Researcher: The target is a transporter substrate-binding domain-containing protein from Thalassomonas.

Target sequence: MRQAVKARLLTLLGMLFFSAGVSAHELITVYTENYPPYNMYAPDNKTIVGKSTELVRQIFHRANIEHDMILTTWARSLQTARDQKNTAVFSTARTADREKDFYWIGPLVINQWIFMAREEDNIIIDSLSDLKGLVIGSYRSDASAQFLAENGIAVEITSFDGQNAHKLKSKRIDLWATGILLGPYLARENQVSGLSIVKNSQGEPFVYIDVGMHLALNKNTSIDIYHRLNNAFREISALH

Starting binder: MERTLLASRLYINKRGENARAYLYVDEDGKYRAFARVLGKTELKEVRIPEFFRDMYGVDATEDVED

Structure prediction before any mutation:
Amino acid sequence: MRQAVKARLLTLLGMLFFSAGVSAHELITVYTENYPPYNMYAPDNKTIVGKSTELVRQIFHRANIEHDMILTTWARSLQTARDQKNTAVFSTARTADREKDFYWIGPLVINQWIFMAREEDNIIIDSLSDLKGLVIGSYRSDASAQFLAENGIAVEITSFDGQNAHKLKSKRIDLWATGILLGPYLARENQVSGLSIVKNSQGEPFVYIDVGMHLALNKNTSIDIYHRLNNAFREISALH
Amino acid sequence: MERTLLASRLYINKRGENARAYLYVDEDGKYRAFARVLGKTELKEVRIPEFFRDMYGVDATEDVED
Repeated sequence: MRQAVKARLLTLLGMLFFSAGVSAHELITVYTENYPPYNMYAPDNKTIVGKSTELVRQIFHRANIEHDMILTTWARSLQTARDQKNTAVFSTARTADREKDFYWIGPLVINQWIFMAREEDNIIIDSLSDLKGLVIGSYRSDASAQFLAENGIAVEITSFDGQNAHKLKSKRIDLWATGILLGPYLARENQVSGLSIVKNSQGEPFVYIDVGMHLALNKNTSIDIYHRLNNAFREISALH
Repeated sequence: MERTLLASRLYINKRGENARAYLYVDEDGKYRAFARVLGKTELKEVRIPEFFRDMYGVDATEDVED
């Protein structure tokens, strides 16, 4: 009687262990900031949307890893992902001070800085020298404004970047220094038409800065989770 | 060796030429920069430019000329 009870307990424990080992419910909490149109709230102020957001969702779904997504301040997003295992942050540059704190997946997108102009002006830019004599609008101290200043190129700074679309339309500026997705997004949001991305003589967008934006997984997270996410990213990238 | 391209930007080099600089990180976490003069094919390793050092928090590669 005693041995039969022990044999049943071991069988039940073996079956219980086998069943309990089926699901690895590792939840990764993914943080980001507001950076239209890459990652932002939809008009409902609840749903997180954008080009980078959708790619991150595809990565997690393809990897079969559960996630939640939180949009908050950059400082909070970065610090939380730096401090807590099973967290991540995205739309981040891969800088030296962050290098050791994360596993890096990406670049998810290339943030490209361009100029917008009135389509009718047919402006062609092949080099920084071609900017000479043009009036350029920009938006407060961001990468484009800093770049232009460092190259001795004067700009007119606005408090609202969308105002630059109106300045183009009213011919107060010739060029609007902005992001390749941000500029068209803001022109649409401000109901300004007849603007286009300035191209070089080869018909390609004139890009003066590009910056890879990454998904960064807290370094104390399982290496298996990193490999699954990274493999998913590589597979998605290979489809293009 | 595998490298990840992190950023690139246009600049005017010390000779007044329009060029593009490229910032990479390798598998060991080491940062390196390369540059190409517009219209040329040669990509040369250069010391990491100040704009990359400021943006990425990296030190210059002292043994490399621009």

The structures and outcomes discussed here are computed predictions, unverified by measurement.

Do the binder mutations R20K and Y31A together strengthen or weaken the complex?

Modeller: They are predicted to weaken it. Lysine keeps the salt bridge to target D210 but loses arginine's hydrogen bond to the target's V207 backbone. Alanine gives up tyrosine's hydrogen bonds to target R94, A96 and E99. Either loss could be responsible.

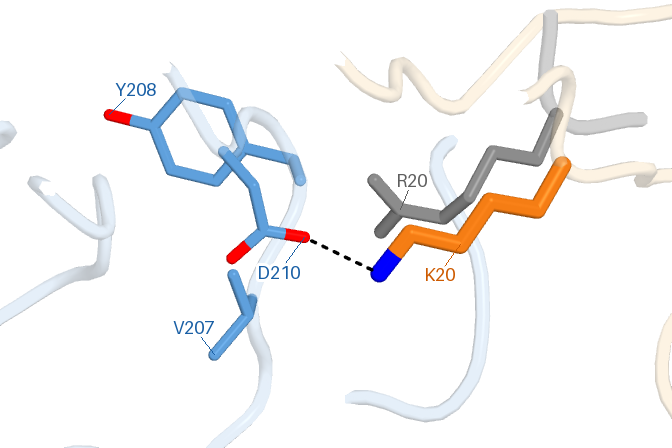
R20K near target V207, Y208 and D210, with the old side chain gray, the new one orange and target residues blue. Throughout, dashed lines are the polar contacts of just the one model drawn; only those that persist from model to model count as bonds in the text.

Researcher: How would binding shift with S8K?

Modeller: It would likely weaken greatly. Serine, in the binder's first strand, hydrogen-bonds to target D210 through both backbone and side chain. Lysine yields no reliable pose, so despite its complementary charge, it may be too long here.

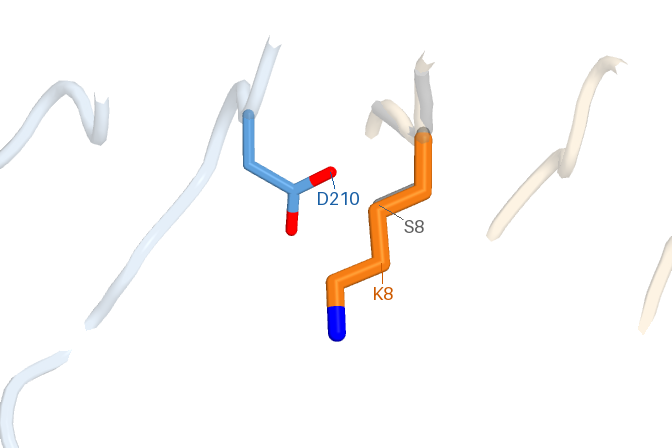
S8K overlaid on the earlier pose, beside target D210.

Researcher: Is L10Y an improvement over the best design so far?

Modeller: No, it is a predicted step backward. Leucine, on that same strand, rests against target L128, F206 and Y208. Tyrosine leaves the placement uncertain, perhaps because this greasy patch suits a smaller, nonpolar group.

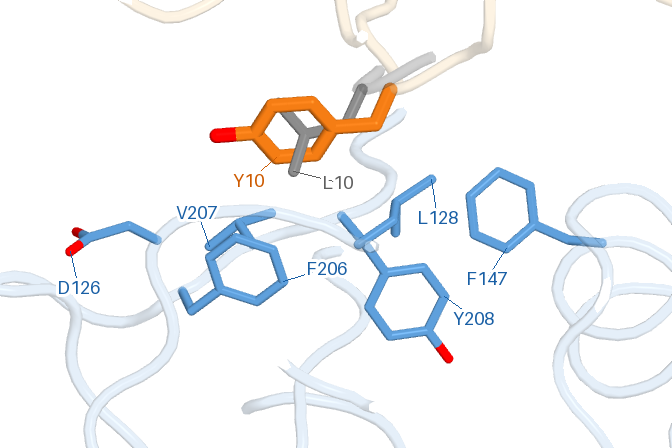
L10Y near target L128, F206 and Y208.

Researcher: Would you keep or drop a variant with E50R and Y56F?

Modeller: Keep it; predicted binding improves, making it the best design so far. Loop position 50 has no lasting target contact either way. Phenylalanine retains tyrosine's packing on target R94 and T95 and its backbone bond to target A96, so the hydroxyl seems dispensable. Binder Y31 gains a hydrogen bond to the target's T95 backbone, but neither mutation can take sole credit.

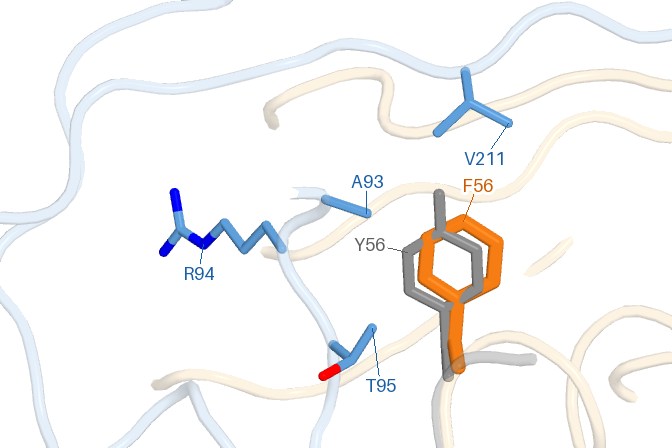
Y56F near target R94, T95 and V211.

Researcher: Does L10F strengthen or weaken that new complex?

Modeller: It weakens it, in the prediction. The ring preserves leucine's contacts and also reaches target V207, so the contacts don't explain the decline.

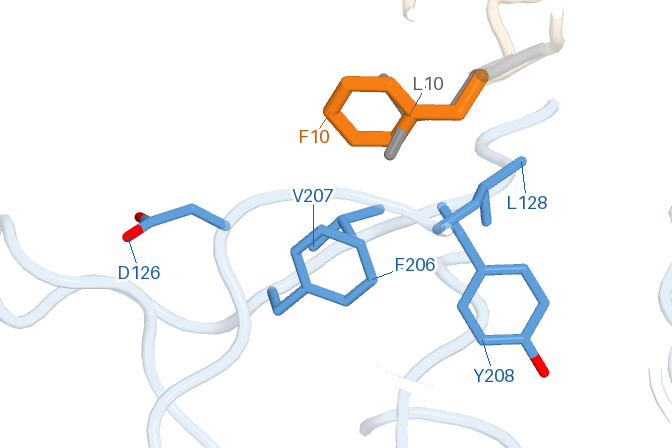
L10F near target L128, F206, V207 and Y208.

Researcher: What would L38V with F56H do to binding?

Modeller: It would likely weaken sharply, and no dependable pose emerges. Binder L38 only grazes target D126 and S127, while F56 lies against target R94 and T95. A more polar histidine may pack less well there, though this trial cannot separate the mutations.

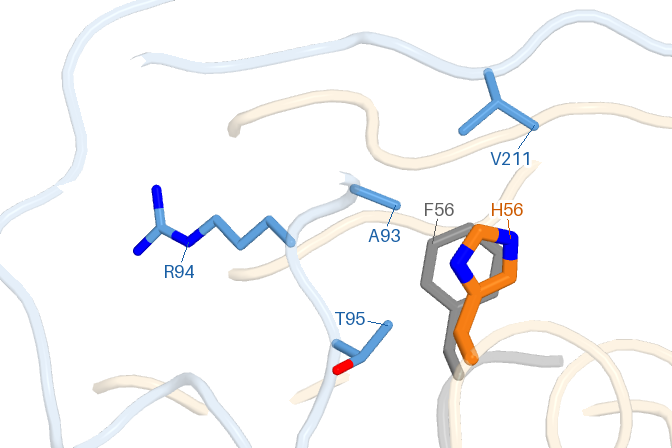
F56H overlaid on the earlier pose, near target R94 and T95.

Researcher: Is L10Y an improvement now that R50 and F56 are present?

Modeller: No, it is again expected to bind less well. Tyrosine holds no stable target contact, losing both leucine's hydrophobic packing and its backbone bond to target Y208.

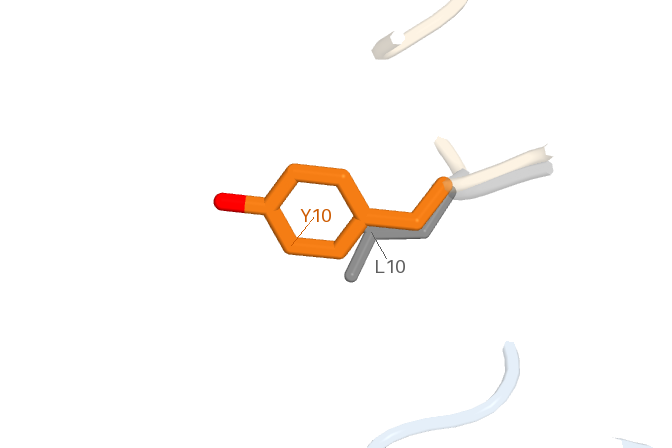
L10Y with the old binder overlaid on the new pose, with no target residue near enough to draw.

Researcher: Would you keep or drop N18L?

Modeller: Drop it; predicted binding suffers badly. Asparagine, in the second strand, touches target S127 and hydrogen-bonds to target S129. Leucine's side chain cannot make that bond, which may be why the pose becomes uncertain.

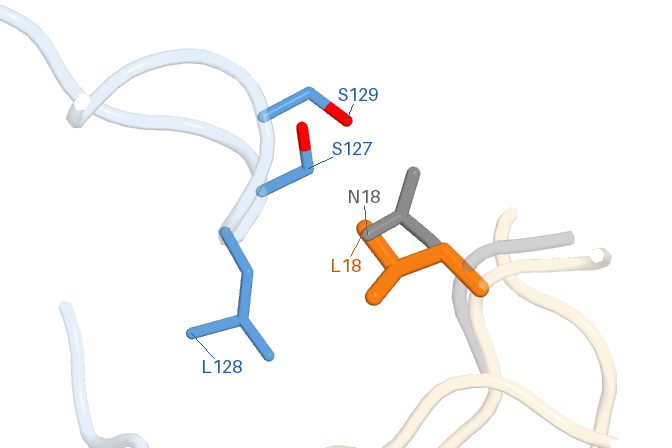
N18L overlaid on the earlier pose, near target S127, L128 and S129.

Researcher: Do L10V and V25R together strengthen or weaken the complex?

Modeller: They weaken it greatly in the model. The shorter V10 no longer reaches target F206. R25 forms a salt bridge with target E99 but puts positive charge beside target R94, where valine used to pack. Binder Y31 also loses its bonds to the target backbone from R94 to A96. Both mutations could contribute.

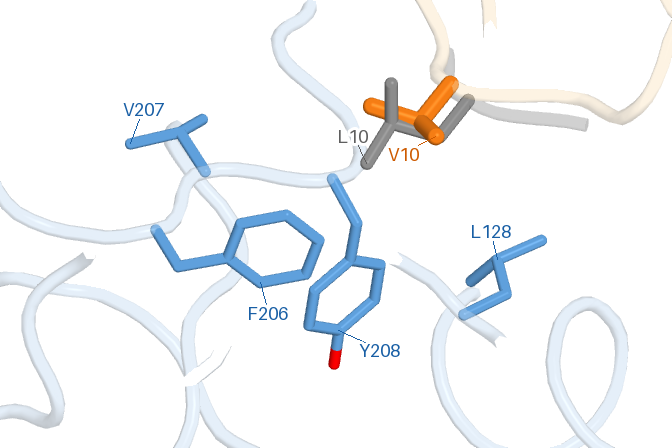
L10V near target L128, F206 and Y208.

Researcher: How would S8K shift binding in the best design so far?

Modeller: It would probably weaken severely, as before. Serine's hydrogen bonds to target D210 again give way to an unresolved pose, so R50 and F56 offer no rescue.

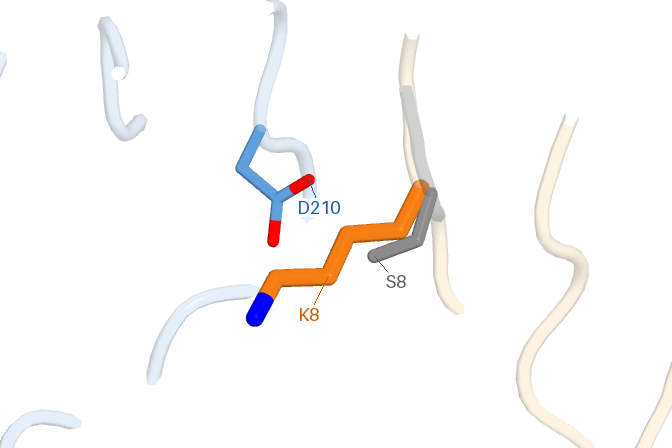
S8K overlaid on the preceding design's pose, next to target D210.

Researcher: Is L6R an improvement?

Modeller: No, it is a large predicted setback, with no trustworthy pose. This first-strand leucine leans on target R94 and pairs its backbone with target G212. Arginine would bring like charges together, a plausible cause.

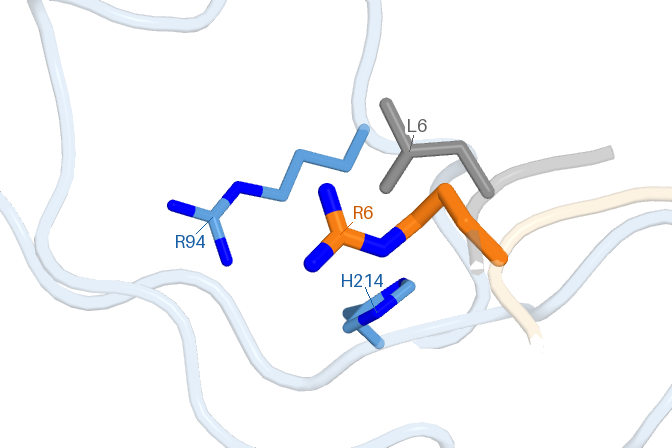
L6R near target R94 and H214.

Researcher: Would you keep or drop M55F?

Modeller: Keep it; predicted binding improves greatly, and it becomes the best design so far. Methionine in this loop only brushes target T95 and V211. Phenylalanine nestles among target T95, W113, A143, Q146, F147 and E150, while its backbone bonds to target A96 and E150. The rigid ring probably fills a partly aromatic pocket that methionine left unused.

The pose also shifts. Binder A7 gains target I209, binder R9 moves from target F147 to Y208, and binder S8 keeps only its backbone pairing with target D210.

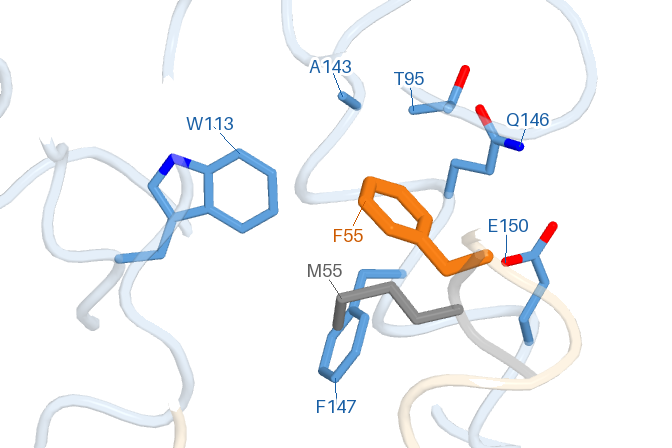
M55F with the old binder overlaid on the new pose, near target W113, A143, Q146, F147 and E150.

Researcher: With F55 in place, does F56W strengthen or weaken the complex?

Modeller: It is predicted to weaken it substantially. Tryptophan trades packing on target R94 for a hydrogen bond to that residue's backbone and contact with target I209 and V211. Binder A7 loses target V211 and binder R9 loses target I209, suggesting that the larger ring crowds the first strand.

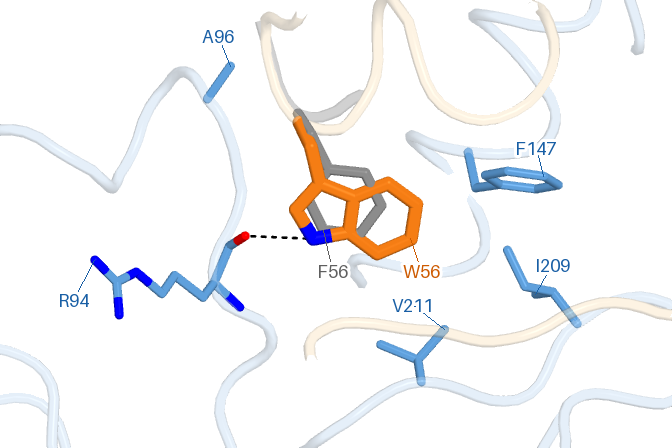
F56W near target R94, I209 and V211.

Researcher: How would binding shift with F55E?

Modeller: It would likely fall steeply. Glutamate merely skims target T95 and V211, vacating the pocket, and the contact changes that came with M55F largely reverse. A negative charge presumably fits poorly among aromatic rings and beside target E150.

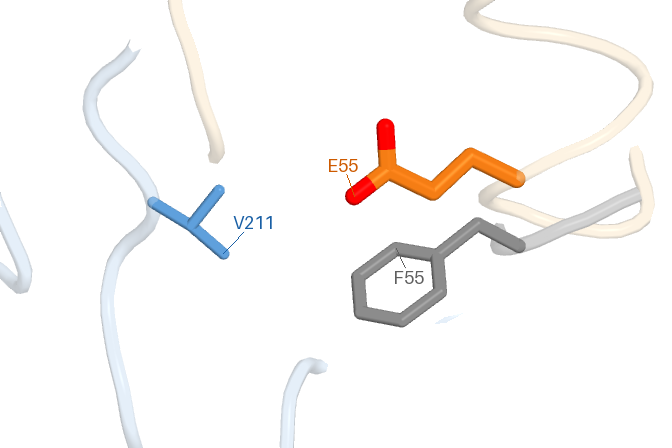
F55E with the old binder overlaid on the new pose, near target V211.

Researcher: Is A7L with F51H an improvement?

Modeller: No, predicted binding is far worse, and the binder has no convincing placement. Alanine sits against target I209 and V211, where leucine may be too bulky. Binder F51 has only glancing contact with target F147 and N151, but its replacement could matter too.

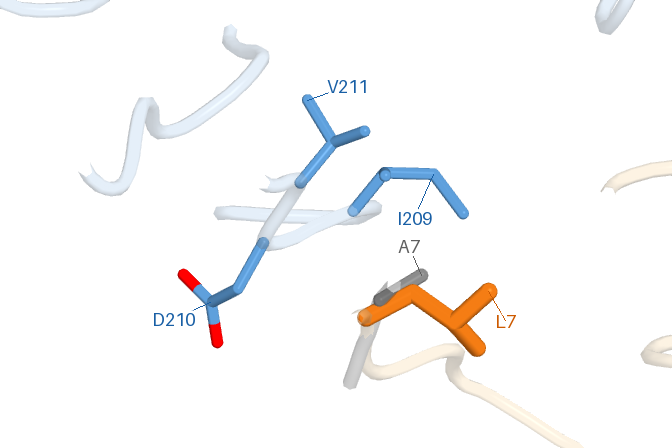
A7L near target I209, D210 and V211.

Researcher: Would you keep or drop A7M with D54H?

Modeller: Drop it; expected binding suffers heavily. Methionine still contacts target I209 and V211, but histidine loses most of aspartate's contact with target E150. The pose shifts, separating binder R9 from target Y208 and breaking binder R20's salt bridge to target D210. Bulk at position 7 is again a suspect, though not an isolated one.

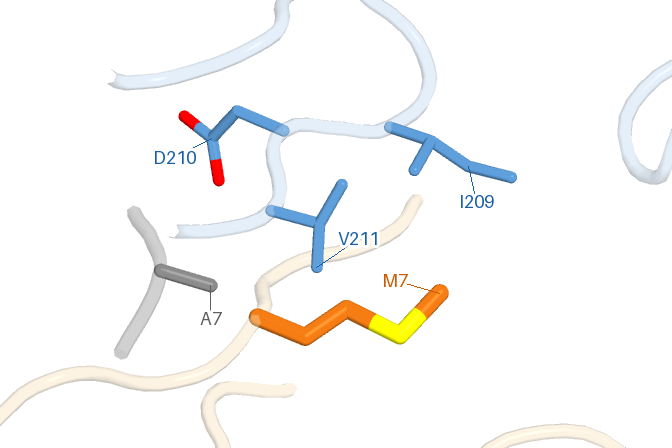
A7M near target I209, D210 and V211.

Researcher: Does L5A strengthen or weaken the complex?

Modeller: It weakens it considerably in the prediction. Leucine only lightly touches target P107, I110 and H214. Alanine loses touch with that histidine, while binder T4 settles against the proline and isoleucine. These small changes don't explain so large a decline.

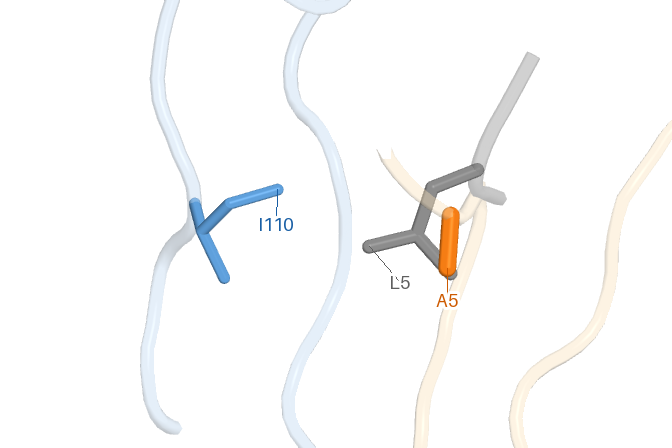
L5A beside target I110.

Researcher: How would binding shift with L6P?

Modeller: It would likely weaken greatly. A backbone bond to target G212 survives, but packing on target R94 disappears, and binder A7 loses target V211. Proline may distort the strand, and like arginine it seems a poor substitute for leucine's nonpolar contact.

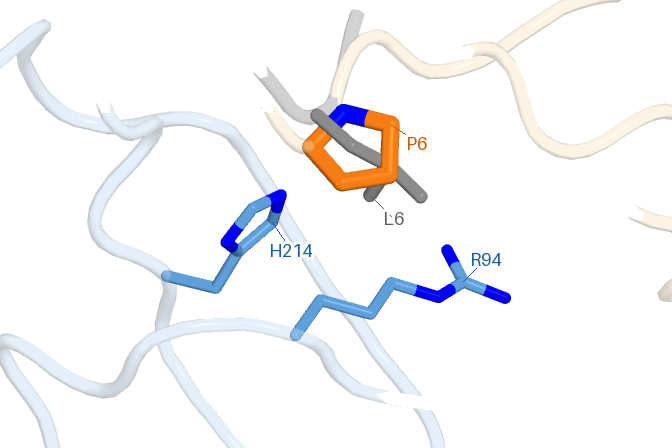
L6P near target R94 and H214.

Researcher: Which design comes out best overall?

Modeller: The one carrying E50R, M55F and Y56F. It is predicted to bind far better than the starting binder, with a confidently modelled interface.

Final binder: MERTLLASRLYINKRGENARAYLYVDEDGKYRAFARVLGKTELKEVRIPRFFRDFFGVDATEDVED

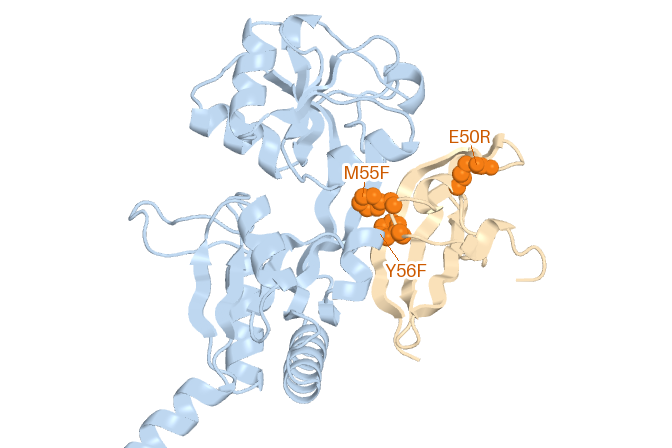
The whole final complex, with the target pale blue, the binder pale orange and side chains that differ from the start as orange spheres.

Researcher: What does this target want from a binder?

Modeller: The predictions favor a strand running along target Y208 to G212, with a loop that plugs the nearby pocket. The clearest gain is phenylalanine at binder position 55, against target W113 and F147. Beside it, they favor phenylalanine over tryptophan at 56, on target R94.

Along the binder's strand, they favor leucine at 6, serine at 8 and probably a small residue at 7. Binder R9 lies against target Y208 and I209, and binder R20 and E27 form salt bridges with target D210 and R234, respectively. Binder L5, L10 and N18 are worth retaining, although they are not among the final pose's main contacts.

The predictions disfavor arginine or proline at 6, lysine at 8, aromatic rings at 10 and an acidic side chain at 55.